Reading a Nanobody Interface Against a Streptomyces Monooxygenase

The surface this nanobody covers on its target, an antibiotic biosynthesis monooxygenase from Streptomyces, is largely helical and is bordered by strands and a loop. Every structure and outcome described here is a model's prediction, and none has been checked at the bench.

Target sequence: MEFIQIIDYETTQPEAVQALGERFRKEQEGVPGGPSRVMWLHDRDNPDRYVTLLEFPSYEEAMANSGRPEVQEFAARMTELCSREPVFSNCDLRERMER

Starting nanobody sequence: EVQLVESGGGLVQPGGSLRLSCAASGRTSSIDIMGWFRQAPGQEREFVALIRLDDGSTDYSDSAKGRFTISRDNAKNTVYLQMNSLKPEDTGVYFCAAFELKRGFKIYWGQGTQVTVSS

The two are predicted to dock like this:
Amino acid sequence: MEFIQIIDYETTQPEAVQALGERFRKEQEGVPGGPSRVMWLHDRDNPDRYVTLLEFPSYEEAMANSGRPEVQEFAARMTELCSREPVFSNCDLRERMER
Amino acid sequence: EVQLVESGGGLVQPGGSLRLSCAASGRTSSIDIMGWFRQAPGQEREFVALIRLDDGSTDYSDSAKGRFTISRDNAKNTVYLQMNSLKPEDTGVYFCAAFELKRGFKIYWGQGTQVTVSS
Repeated sequence: MEFIQIIDYETTQPEAVQALGERFRKEQEGVPGGPSRVMWLHDRDNPDRYVTLLEFPSYEEAMANSGRPEVQEFAARMTELCSREPVFSNCDLRERMER
Repeated sequence: EVQLVESGGGLVQPGGSLRLSCAASGRTSSIDIMGWFRQAPGQEREFVALIRLDDGSTDYSDSAKGRFTISRDNAKNTVYLQMNSLKPEDTGVYFCAAFELKRGFKIYWGQGTQVTVSS
């Protein structure tokens, strides 16, 4: 079953977050595993709030990704740039509809 | 809801050894991984070592391999970092970390313990 991890966070340093994310993605080029799709969202109603959606083929692949040391290091660095502790939600994809 | 207490830091000469301890307390049953990170002034916090609590497997940063060993006490929620052949570059604050992966990914941090390697 496809799996979505939702990361809900706030930052006053979005450029630093973007740079950290770009560095991480570059380091992960060619490395197997990791999310199949990433969407980075900015809340129109709360300017400091962002949401990252990570798609994985399965819950098991998402948990394996979270257990990798480089992902944990990335997460720690991201948390330091946030004005609050990020909130993670682990979701099964129940339905996808395309029009 | 999880507290981590580090100990064992100090001042040591190059080539020396230190053993760090981290005791976890509180609602520890949800912790999947424990490990160590370090931070020098003006630098990013960086990974040092981790141990997976389910099977005891470990991972090390390139700078730690061959010199540092992470281990755990089976009877307690305590992990250790044995640091040998210490170099001035190892100087920094060492933080114990605990990772909860299966209930929305959570990081718990200790207060840190200072390690200083200098003559």

Residues are numbered sequentially along each chain, without an antibody numbering scheme. At the start, the binder's framework, CDR1 and CDR2 lie along the target's helical stretch from G67 to E80, with the binder's E44 and R45 supplying salt bridges. CDR3 reaches from the target's S66 across to E85 and F88. Each candidate adds replacements, always in the binder, to the best design so far and is compared with it.

Q: What happens with L53->W/E100->N, in CDR2 and CDR3?

A: The candidate is predicted to bind far worse, and it cannot be placed reliably on the target. Neither original residue has a steady target contact, so the contacts do not explain the loss. The added bulk or lost charge might disturb the binder's own loops.

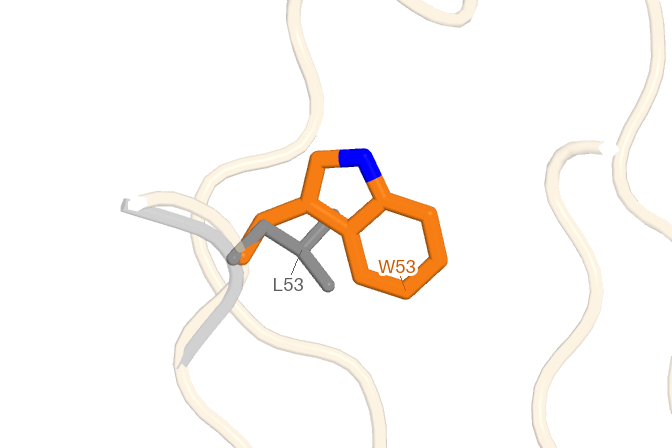
L53->W laid onto the earlier pose, with the old side chain gray, the new one orange and no target residue (blue in other close-ups) near enough to draw. Only one of the repeated predictions is pictured each time, with dashes for its possible hydrogen bonds; a bond that most other predictions lack is treated as absent in the text.

Q: How does I33->E/D54->S/F105->M fare?

A: This is a large predicted loss, with no dependable binding position. I33 in CDR1 rests against the target's G67, and F105 in CDR3 against S66, A75 and F88, while D54 in CDR2 has no steady partner. Putting a charge at the first contact and removing a ring from the second could both be costly.

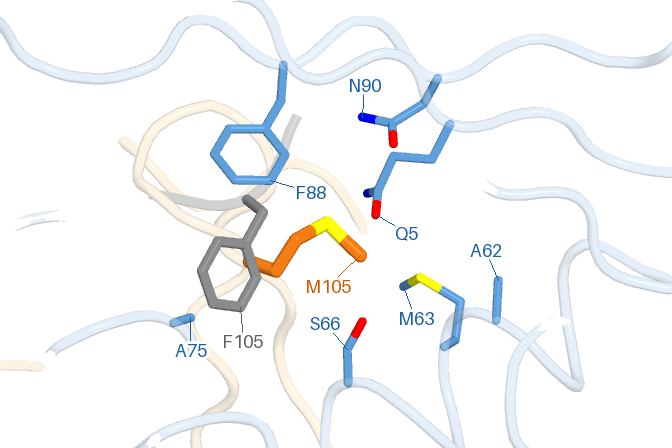
F105->M among target residues including S66, A75 and F88.

Q: What about L50->F/L101->R/I107->L?

A: Predicted binding is much worse, and the complex is uncertain. L50 in CDR2 meets the target's P69, while in CDR3, L101 meets S66 and I107 meets A75 and A76. The candidate alters size, charge and branching at once, so no single cause stands out.

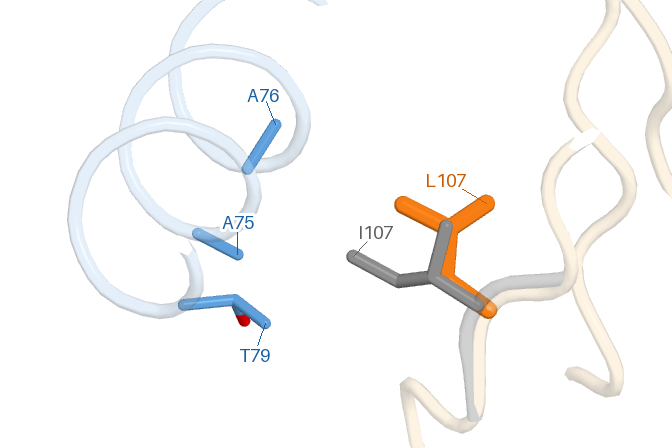
I107->L laid onto the earlier pose near the target's A75, A76 and T79.

Q: And if the replacements are just L50->F/I107->V?

A: A large loss is again predicted, without a reliable pose. Phenylalanine may crowd the space beside the target's P69, and valine has less reach toward A75 and A76. L50->F is common to this candidate and the previous one, but it is not tested alone.

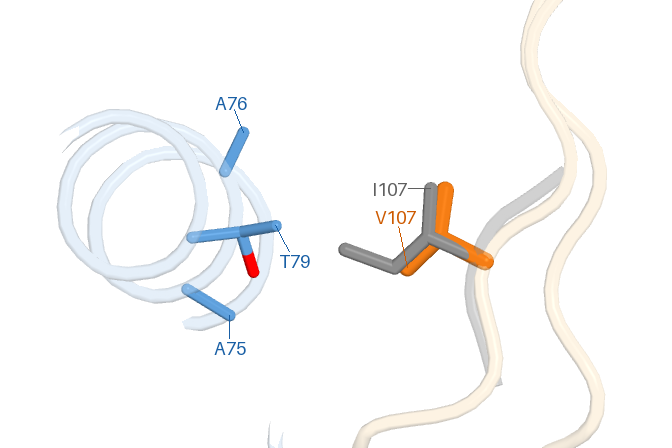
I107->V laid onto the earlier pose beside the target's A75, A76 and T79.

Q: What comes of L101->T/I107->V, both in CDR3?

A: The binder is predicted to bind far worse and finds no convincing placement. Both side chains shrink, and threonine adds a hydroxyl where leucine lies against the target's S66. The pair may leave too little nonpolar surface against the helices.

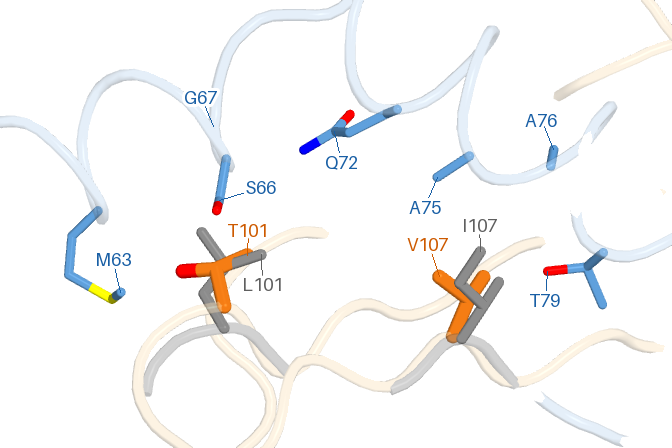
L101->T/I107->V laid onto the earlier pose near the target's S66, A75 and A76.

Q: How does the binder respond to D59->S/K102->R?

A: The predicted loss is large, and the pose is unresolved. The binder's D59 in CDR2 sits against the target's P69, while K102 in CDR3 only grazes Y59, M63 and N90. Arginine preserves the positive charge, whereas serine removes both charge and reach, though either could be responsible.

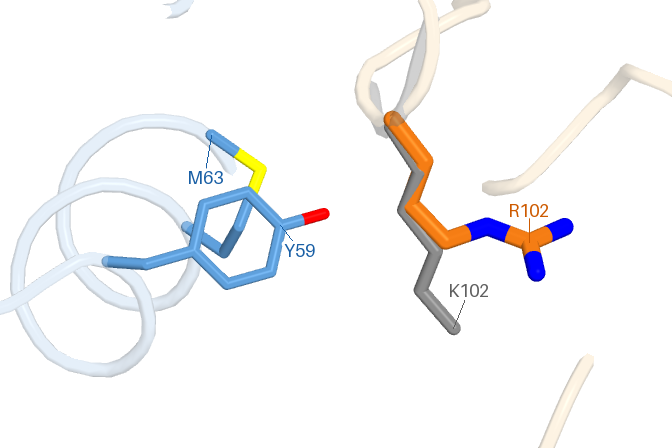
K102->R beside the target's Y59 and M63.

Q: What do F99->Y/L101->R/G104->S do to CDR3?

A: They give far worse predicted binding and no trustworthy complex. F99 lies against the target's Q72, L101 against S66, and G104 skims F88 and N90. All the replacements add polarity, and losing glycine may also restrict how the loop bends.

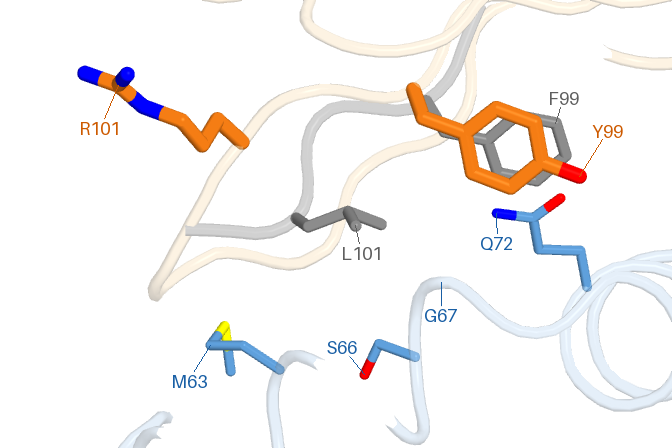
F99->Y/L101->R laid onto the earlier pose near the target's M63, S66, G67 and Q72.

Q: What is the effect of R52->K/L101->M?

A: A steep loss is predicted, with the binder's position left in doubt. R52 in CDR2 donates a hydrogen bond to the backbone of the target's G67, which the shorter lysine might not reproduce. Methionine is more flexible than the leucine beside S66. Even chemically similar residues need not be interchangeable.

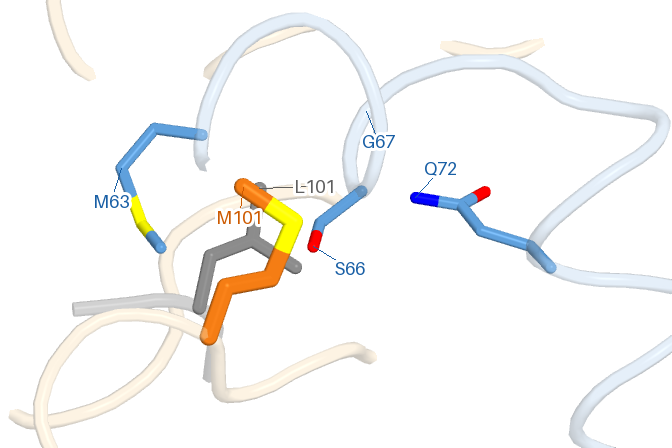
L101->M near the target's M63, S66, G67 and Q72.

Q: Where does I33->Y/F105->V lead?

A: It leads to a large predicted loss and an unreliable pose. Tyrosine adds bulk opposite the target's G67, while valine is probably too short to span S66, A75 and F88 as phenylalanine does.

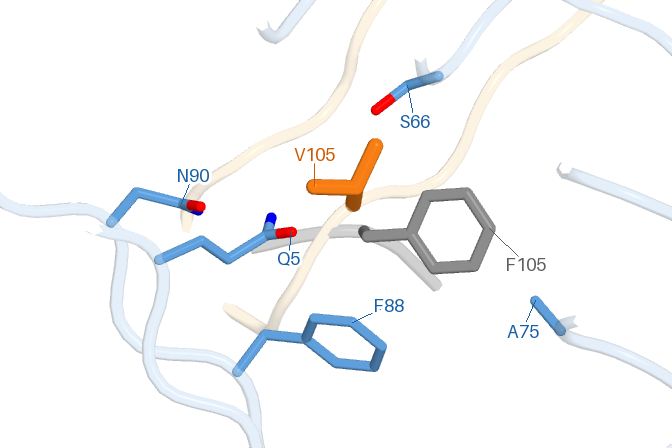
F105->V with the target's Q5, S66, A75, F88 and N90.

Q: What if two aromatic rings come in, with I33->F/L101->F?

A: This candidate is predicted to bind much worse, with no clear placement. The original side chains meet the target's neighboring G67 and S66. Two rigid rings may be hard to fit so close to the helix backbone.

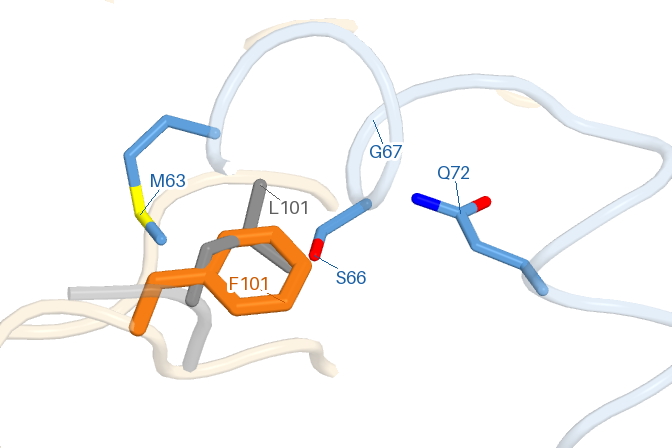
L101->F laid onto the earlier pose near the target's M63, S66, G67 and Q72.

Q: And if two rings go out, with F99->L/F105->K?

A: The prediction is a large loss, again without a dependable complex. Leucine offers the target's Q72 less flat surface than phenylalanine. Lysine brings a charge toward the nonpolar A75 and F88, where shedding its water would probably be expensive.

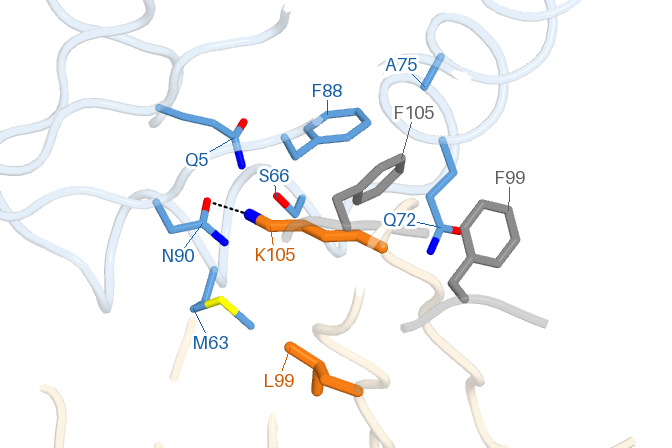
F99->L/F105->K near the target's S66, Q72, A75 and F88.

Q: How does I33->D/D54->S/F105->M compare?

A: Far worse binding is predicted, and the pose stays uncertain. Only the acid at position 33 distinguishes this from the earlier glutamate candidate. Shortening it beside the target's G67 does not rescue the combination, which still lacks the ring that meets F88.

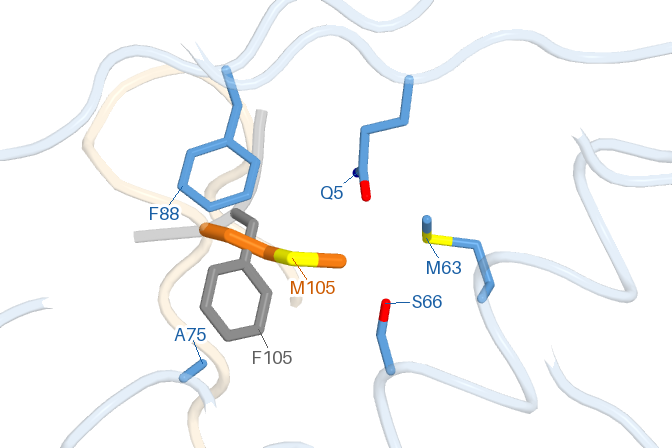
F105->M beside the target's Q5, M63, S66, A75 and F88.

Q: What follows from F99->Q/R103->L in CDR3?

A: A large predicted loss follows, with no settled placement. Glutamine replaces the ring lying on the target's Q72, and leucine removes a charge that only brushes N90. The ring's more substantial contact makes it the likelier cause, though that is an inference.

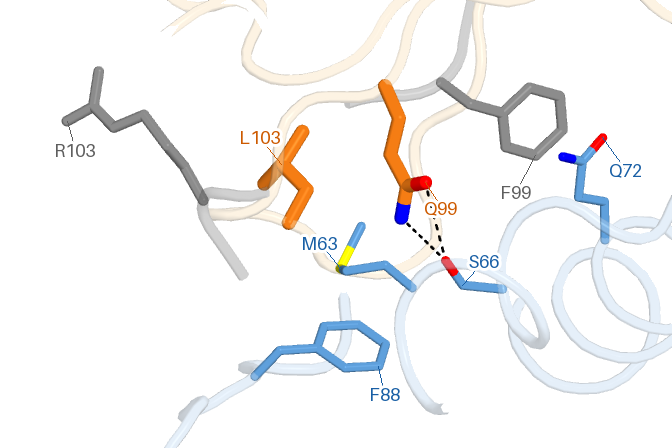
F99->Q/R103->L near the target's M63, S66, Q72 and F88.

Q: What happens with L50->S/K102->R?

A: The candidate is predicted to bind better. Position 50 gives up its contact with the target's P69 and now lightly touches Q72, and the binder's I33 also comes to rest against Q72. R102 grazes Y59, M63 and N90, just as lysine does.

With little changing at 102, a plausible reading is that serine makes room for the helix to settle, although neither replacement is tested alone. Both are carried forward into the new best design so far.

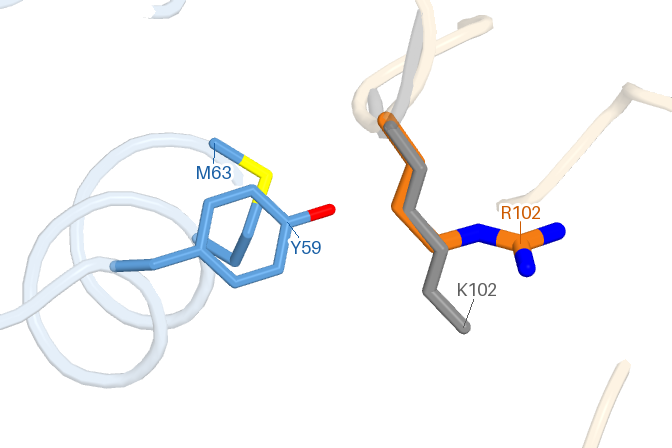
K102->R next to the target's Y59 and M63.

Q: From there, what do F99->L/R102->K/I107->L bring?

A: They bring a predicted loss. L99 still meets the target's Q72, and K102 keeps the same faint contacts as arginine, while position 107 shifts from A75 to A76. The binder's L101 picks up G67, but I33 loses Q72. Looser packing around Q72 may contribute, and the replacements are dropped.

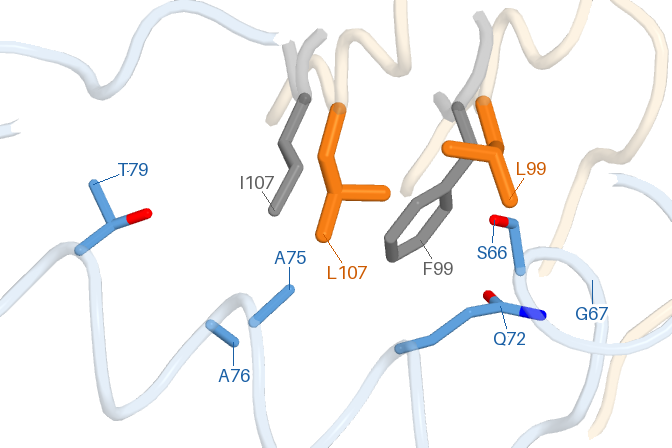
F99->L/I107->L with the target's Q72, A75, A76 and T79.

Q: How does I33->V/G104->E/F105->Y turn out?

A: It is predicted to bind far worse, and no reliable pose remains. Valine shortens the side chain touching the target's G67 and Q72, glutamate puts a charge near F88 and N90, and tyrosine adds a hydroxyl to the ring beside A75 and F88. Those polar groups may lack partners.

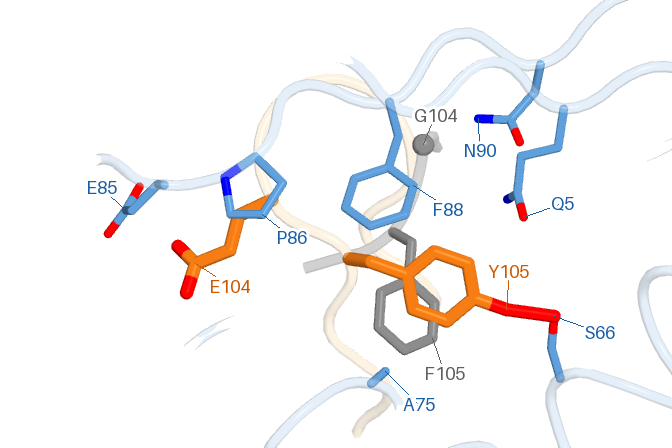
G104->E/F105->Y near target residues including A75, E85, F88 and N90.

Q: What is the result of R52->F/F105->W/I107->V?

A: The result is a predicted gain. W105 keeps the contact with the target's F88 but leaves S66 and A75 for I7, Y9, T52, F74 and M78, and forms a backbone hydrogen bond with T79. The broad indole ring seems well suited to this largely nonpolar pocket between strands and helix. F52 lies against G67, which arginine only grazes in the preceding best design, and V107 meets T79 as well as A75.

Elsewhere, the binder's S50 gains a hydrogen bond to Q72, and L101 and R102 gain backbone hydrogen bonds with S66 and Q5. Its F37 loses Q72, and R45 loses its salt bridge with E80. Tryptophan shows the biggest contact change, but the gain belongs to the trio, and all three are kept. Since I107->V also appears in losing candidates, those losses cannot simply be blamed on valine.

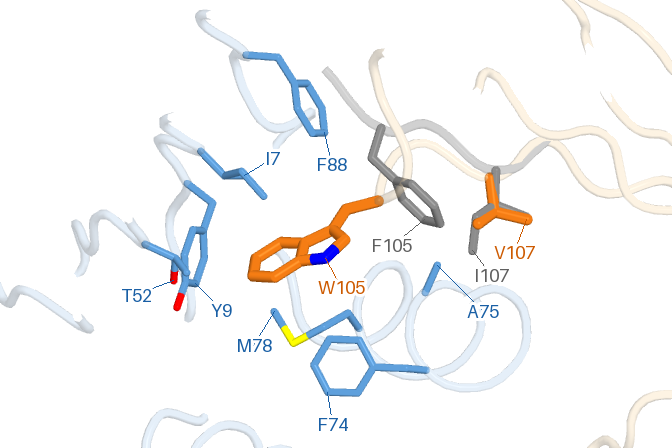
F105->W/I107->V, with the old binder laid onto the new pose, among the target's I7, Y9, T52, F74, A75, M78 and F88.

Q: What do D59->E/R102->K do to this design?

A: Predicted binding is worse, so neither is kept. The binder's E59 meets the target's P69 as aspartate does. K102 retains the backbone hydrogen bonds with Q5 and N90 and the contact with M63, but lacks arginine's hydrogen bond to Y59. The binder's W109 also loses a hydrogen bond to E80, and these missing bonds may account for the loss.

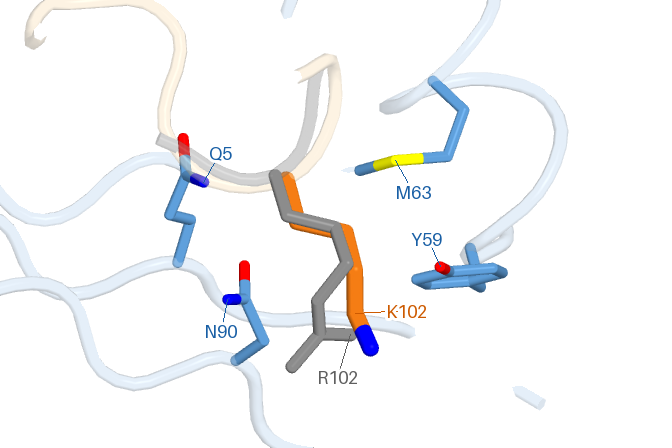
R102->K with the target's Q5, Y59, M63 and N90.

Q: What about R102->E/K106->H, both in CDR3?

A: This candidate is predicted to bind better, and both replacements stay. E102 hydrogen-bonds to the target's Y59, lies against Y59 and M63, and keeps the backbone bond with Q5, though not with N90. A tyrosine hydroxyl can donate or accept a hydrogen bond, which may explain why either charge can serve. H106 gives up lysine's salt bridge with E85 but spreads its contact across E85, P86 and F88.

The binder's L101 gains M63, and W105 gains L54. The backbone bond with T79 passes from W105 to V107, which stops packing against that residue, and E44 loses its salt bridge with R23. Closer packing may outweigh the lost salt bridges, though the two replacements cannot be credited separately.

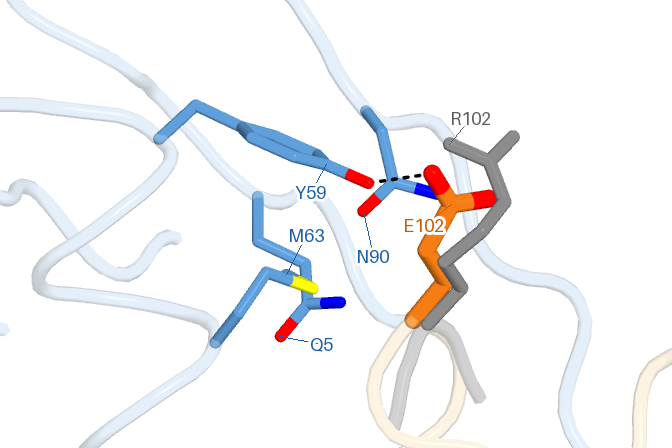
R102->E with the target's Q5, Y59, M63 and N90.

That candidate is the best overall. It carries L50->S/R52->F/K102->E/F105->W/K106->H/I107->V relative to the start and is predicted to bind far better, with a confidently modelled interface.

Final nanobody sequence: EVQLVESGGGLVQPGGSLRLSCAASGRTSSIDIMGWFRQAPGQEREFVASIFLDDGSTDYSDSAKGRFTISRDNAKNTVYLQMNSLKPEDTGVYFCAAFELERGWHVYWGQGTQVTVSS

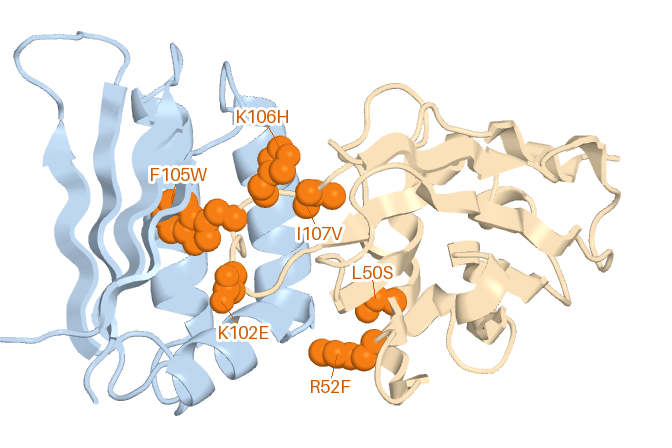
The whole final complex, with the target pale blue, the binder pale orange and side chains that differ from the start as orange spheres.

For this target, the predictions favor a large aromatic side chain at binder position 105, where tryptophan occupies the pocket lined by the target's I7, Y9, T52, L54, F74, M78 and F88. Around it, they favor a hydrogen-bonding partner for Y59 at 102, a ring against E85, P86 and F88 at 106, and a compact nonpolar residue against A75 and A76 at 107.

Along the helices, they favor a small polar residue at 50 to bond with the target's Q72, and nonpolar cover for S66, G67 and Q72 from the binder's I33, F52, F99 and L101. The binder's D59 and framework residues F37, E44, R45, F47 and W109 hold the stretch from P69 to R77.

The predictions disfavor candidates that replace I33, D59, F99 or L101, enlarge position 50, or put a smaller, charged or hydroxyl-bearing side chain at 105. Because every replacement is tested alongside others, these preferences describe combinations more firmly than single residues.